The target is the bacterial ribonuclease VapC.

Target sequence: MNFLCDTNIISEVMKPSPHPKVEQWFDAQRSIRLSVVSVEEIYYGLAYKRAERQLQWFEKFLFYRGEVVSLTSEIAEHAGNLRGELRRKGITRSQADMFIAATAIIHDLILVTRNISDFEHCELRLFNPFTQSQPPELTTPIG

Starting antibody Fv, with VH and VL each numbered sequentially: VH: QVQLVQSGAEVKKPGASVKVSCKAFGYTFTSDVIHWVRQAPGQGLEWVGWIKILNGETNYAQKFQGRVTMTRDTSISTAYMELSRLRSDDTAVYYCARQDRALLVMDIWGQGTMVTVSS VL: DIQMTQSPSSVSASVGDRVTIACRASESTDSMLNWYQQRPGKAPQLLIYANDELHSGVPSRFSGSGSGTDFTLTINSLQPEDFATYYCQQDDPLNPTFGGGTKLEIK

All structures and binding outcomes here are predicted, not measured.

## VH K52R

VH Lys52 hydrogen-bonds to the backbone of target Phe63 and rests against Tyr64. Is K52R good or bad for binding?

Result: Predicted to be bad, so the starting design remains the baseline. The mutant cannot be placed reliably on the target. Arginine's bulkier tip may not fit where lysine reaches the backbone.

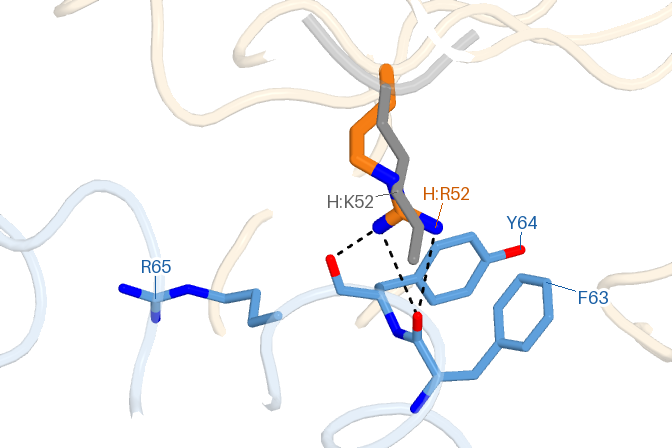
VH K52R beside target Phe63, Tyr64 and Arg65, with the old side chain gray, the new one orange and target residues blue. The close-ups each come from a single predicted structure, whose polar contacts are dashed; the text follows the consensus of the predictions, so the two can differ.

## VL E53R

VL Glu53 forms a salt bridge with target Arg53. What does E53R do to target engagement?

Result: Probably no change in modelled engagement, and the baseline stays. The new arginine lies against target Arg53 despite their like charges, suggesting that this salt bridge contributes little.

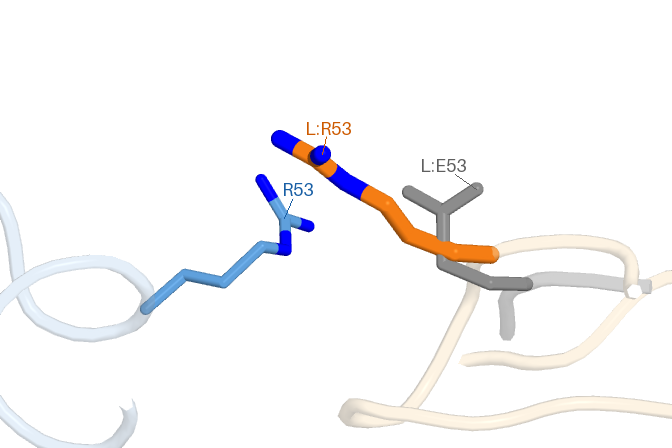
VL E53R beside target Arg53.

## VH L54Q and VL L94V

VH Leu54 contacts target Arg30 and Ser31, while VL Leu94 contacts target Phe63. Say we introduce L54Q and L94V: gain, loss or no real change?

Result: No real change is predicted, and neither is kept. VH Gln54 touches only Arg30, and VL Val94 still reaches Phe63. Neither position seems to require leucine.

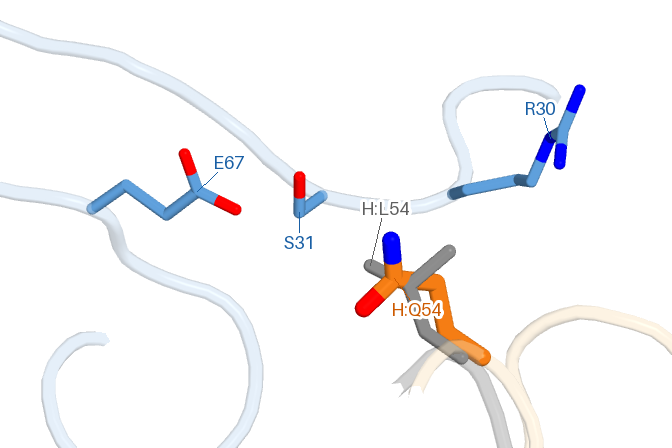
VH L54Q beside target Arg30, Ser31 and Glu67.

## VH Q99L and VL M32Q

VH Gln99 touches and hydrogen-bonds to target Tyr64, while VL Met32 lies against target Arg53 and Gln56. Are Q99L and M32Q together good or bad for binding?

Result: Good, by prediction, and both enter the baseline. VH Leu99 packs against Tyr64, and VL Gln32 touches Gln56. Target Lys60 gains hydrogen bonds with VL Gln32 and the VH Leu104 backbone. Leucine may suit the aromatic ring, but this mutant cannot separate the two substitutions.

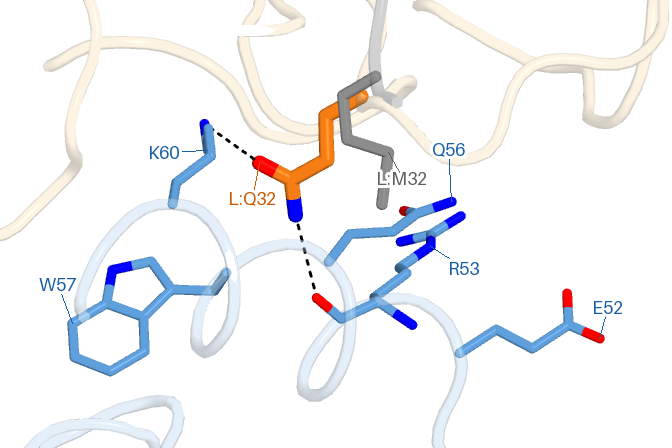
VL M32Q beside target Arg53, Gln56, Trp57 and Lys60.

## VL P93I

VL Pro93 sits against target Phe63 and Tyr64. How does P93I affect engagement?

Result: Much weaker engagement is expected, so proline stays. No reliable bound arrangement emerges. Proline's compact, rigid ring may shape the loop to fit these aromatics.

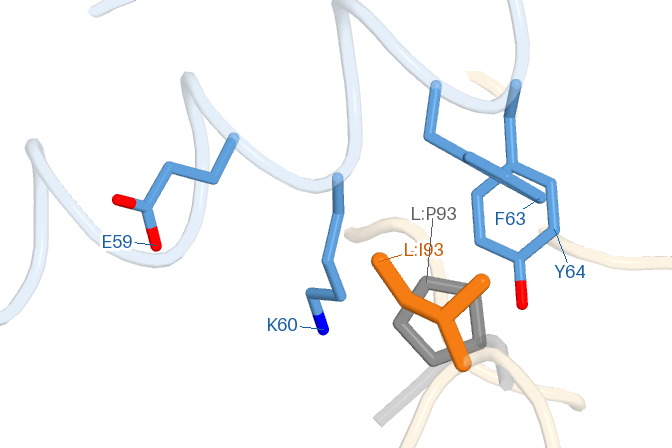
VL P93I beside target Lys60, Phe63 and Tyr64.

## VL Q32F

VL Gln32 touches target Gln56 and hydrogen-bonds to Lys60. Say we make Q32F: gain, loss or no real change?

Result: No real change in computed binding, so glutamine stays. Phenylalanine contacts target Arg53, Gln56 and Trp57, perhaps offsetting the lost hydrogen bond.

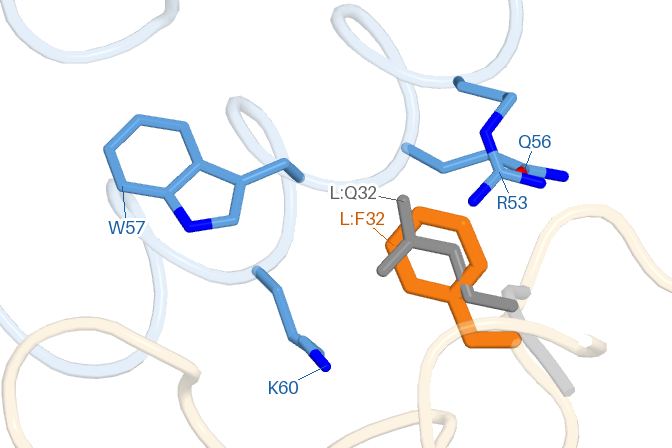
VL Q32F beside target Arg53, Gln56, Trp57 and Lys60.

## VH A102I

VH Ala102, in CDR-H3, makes only a backbone hydrogen bond to target Trp57. Is A102I good or bad for binding?

Result: Very good, with a large predicted gain that sets a new baseline. Isoleucine keeps that bond and reaches target Val13, Glu23, Phe26 and Asp27, although VL Asp30 loses its backbone hydrogen bond to target Gln56. The larger side chain probably fills a partly hydrophobic space among the target's helices.

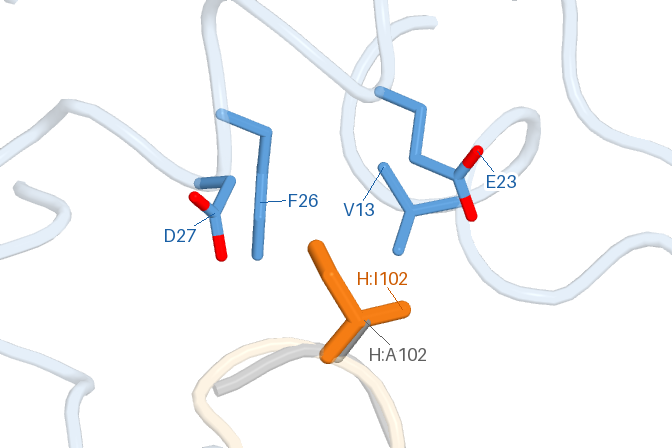
VH A102I beside target Val13, Glu23, Phe26 and Asp27.

## VH W50N

VH Trp50 lies against target Phe63 and Tyr64. What does W50N mean for engagement?

Result: Probably no change in modelled engagement, and tryptophan is retained. Asparagine only grazes Tyr64. The contacts do not explain why losing this packing costs so little.

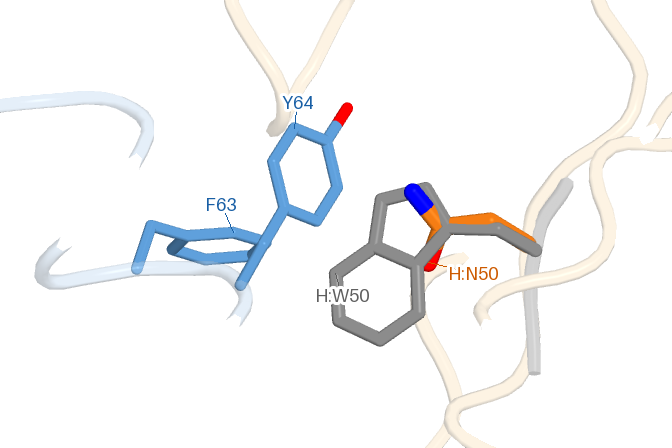
VH W50N beside target Phe63 and Tyr64.

## VL Q32M

VL Gln32 now hydrogen-bonds to the target's Arg53 backbone as well as Lys60, and touches Gln56. Say we restore methionine with Q32M: gain, loss or no real change?

Result: No real change is predicted, and the baseline stands. Methionine keeps only the Gln56 contact, while VL Asp30 regains its bond to that residue. This tolerance hints that VH Q99L supplies most of the earlier paired gain, though the background now differs.

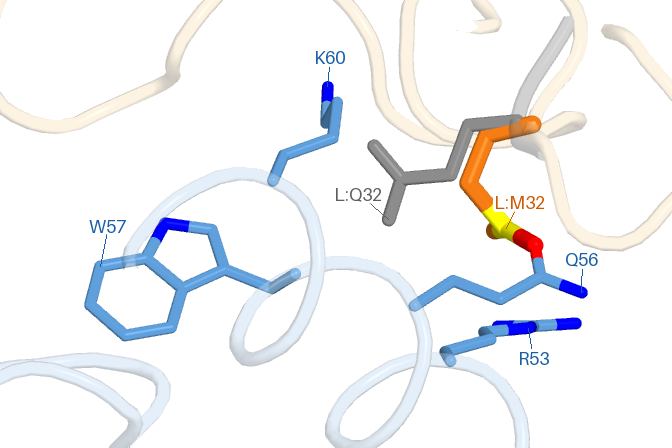
VL Q32M beside target Arg53, Gln56, Trp57 and Lys60.

## VH L104N

VH Leu104 nestles among target Trp57, Lys60, Phe61 and Arg65, and its backbone hydrogen-bonds to Lys60. Is L104N good or bad for binding?

Result: Predicted to be very bad, so leucine stays. Asparagine touches only Lys60, and VH Ile102 loses contact with target Val13 and Glu23. A short polar side chain probably cannot fill this aromatic-lined site.

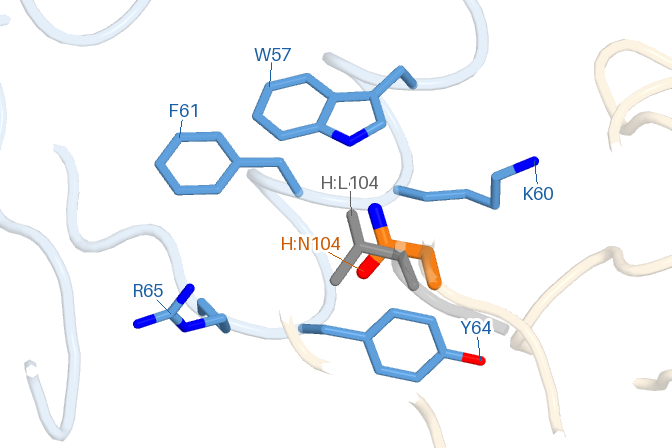
VH L104N beside target Trp57, Lys60, Phe61 and Arg65.

## VH L99F

VH Leu99 packs against target Tyr64. What is the consequence of L99F for engagement?

Result: Much weaker engagement is expected, and the baseline is unchanged. Phenylalanine still contacts Tyr64, but VH His35 loses its hydrogen bond to that tyrosine. The larger ring may crowd the site.

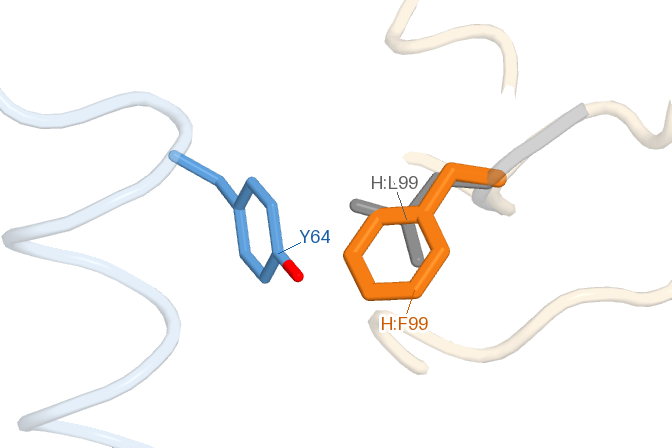
VH L99F beside target Tyr64.

## VH R101S

VH Arg101 lies against target Asp27 and Arg65, hydrogen-bonding to the Asp27 backbone and, through its own backbone, to Arg65. Say we make R101S: gain, loss or no real change?

Result: A predicted loss, so arginine stays. Serine hydrogen-bonds to Asp27 and preserves the Arg65 contacts, but no longer packs against Asp27. Arginine's reach seems to matter.

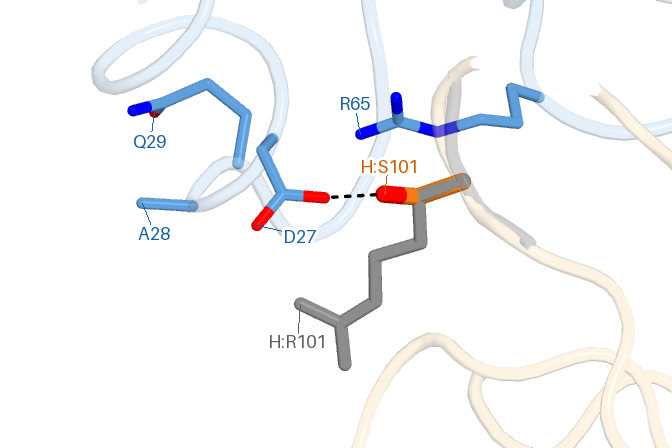
VH R101S beside target Asp27, Ala28, Gln29 and Arg65.

## VH L104Q

VH Leu104 contacts target Trp57, Lys60, Phe61 and Arg65. Is L104Q good or bad for binding?

Result: Very bad in the prediction, and it is not kept. Glutamine reaches Trp57, Lys60 and Phe61 but loses Arg65 and the backbone bond to Lys60. The bond from VH His35 to target Tyr64 also disappears. With both amides faring poorly, the site appears to need hydrophobicity as well as length.

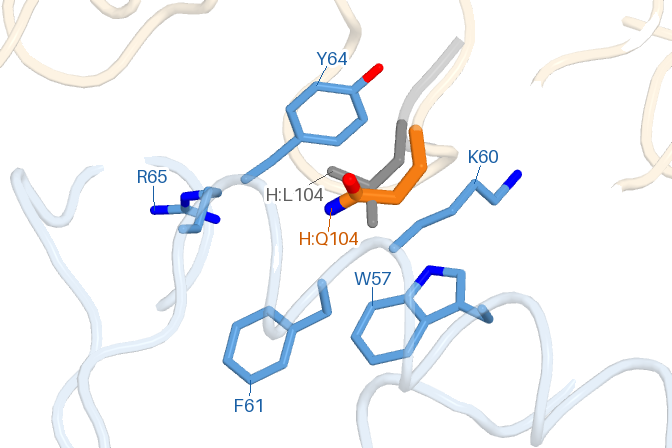
VH L104Q beside target Trp57, Lys60, Phe61 and Arg65.

## VH S31G

VH Ser31 rests against Arg30 in a target loop. How does S31G affect engagement?

Result: Probably stronger engagement as modelled, and this mutant becomes the baseline. Glycine hardly contacts Arg30, but VH Thr30 now meets it, and VL Asp30 regains its backbone bond to target Gln56. VH Arg101 also sits near the like charge of target Arg65. Glycine's flexibility may let CDR-H1 settle more comfortably.

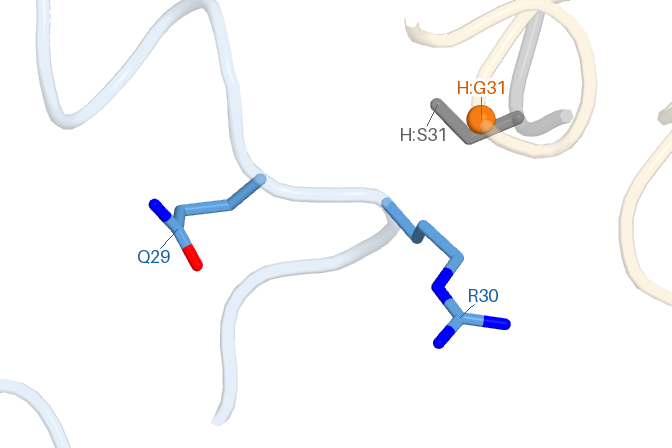
VH S31G beside target Gln29 and Arg30.

## VH T30E and VL D91Y

VH Thr30 touches target Arg30, and VL Asp91 forms a salt bridge with target Lys60. Say we combine T30E and D91Y: gain, loss or no real change?

Result: A loss of predicted binding, so neither is kept. VH Glu30 adds a salt bridge to Arg30. VL Tyr91 contacts target Lys60 and Tyr64, hydrogen-bonding to the latter. Lys60 loses both its salt bridge and its bond to VL Gln32, which may outweigh the additions, though neither substitution is tested alone.

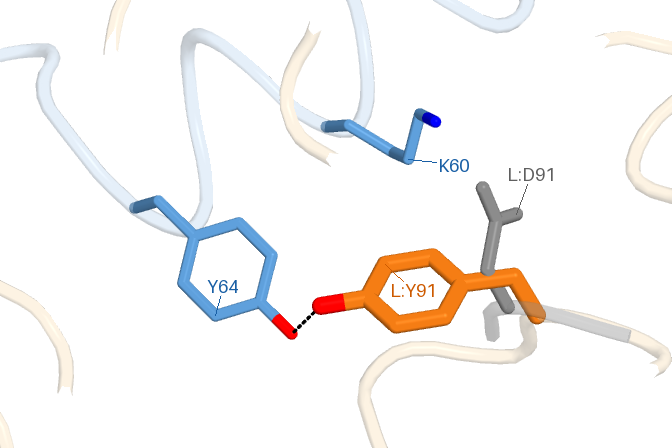
VL D91Y beside target Lys60 and Tyr64.

## What does VapC want from a binder?

The best design carries VH S31G, Q99L and A102I with VL M32Q, and is predicted to bind far better than the start.

Final sequence: VH: QVQLVQSGAEVKKPGASVKVSCKAFGYTFTGDVIHWVRQAPGQGLEWVGWIKILNGETNYAQKFQGRVTMTRDTSISTAYMELSRLRSDDTAVYYCARLDRILLVMDIWGQGTMVTVSS VL: DIQMTQSPSSVSASVGDRVTIACRASESTDSQLNWYQQRPGKAPQLLIYANDELHSGVPSRFSGSGSGTDFTLTINSLQPEDFATYYCQQDDPLNPTFGGGTKLEIK

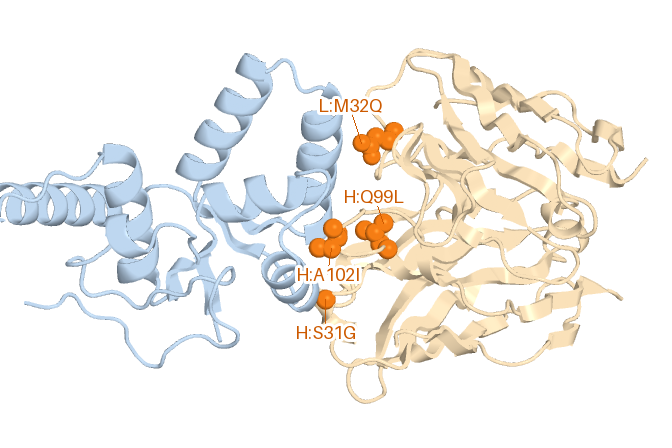
The final complex, with the target pale blue, the binder pale orange and side chains that differ from the start as orange spheres.

The predictions favor aliphatic CDR-H3 side chains against the target's helices: VH Ile102 at Val13 and Phe26, VH Leu104 at Trp57 and Phe61, and VH Leu99 at Tyr64. Around these, they favor long VH Arg101, VH Lys52 for its bond to the target backbone, compact VL Pro93 and flexible VH Gly31. Acidic VL Asp91 may be worth keeping opposite target Lys60.

VH positions 50 and 54 and VL positions 32, 53 and 94 tolerate the substitutions tried. The predictions disfavor polar amides at VH 104, phenylalanine at VH 99, serine at VH 101, arginine at VH 52 and isoleucine at VL 93.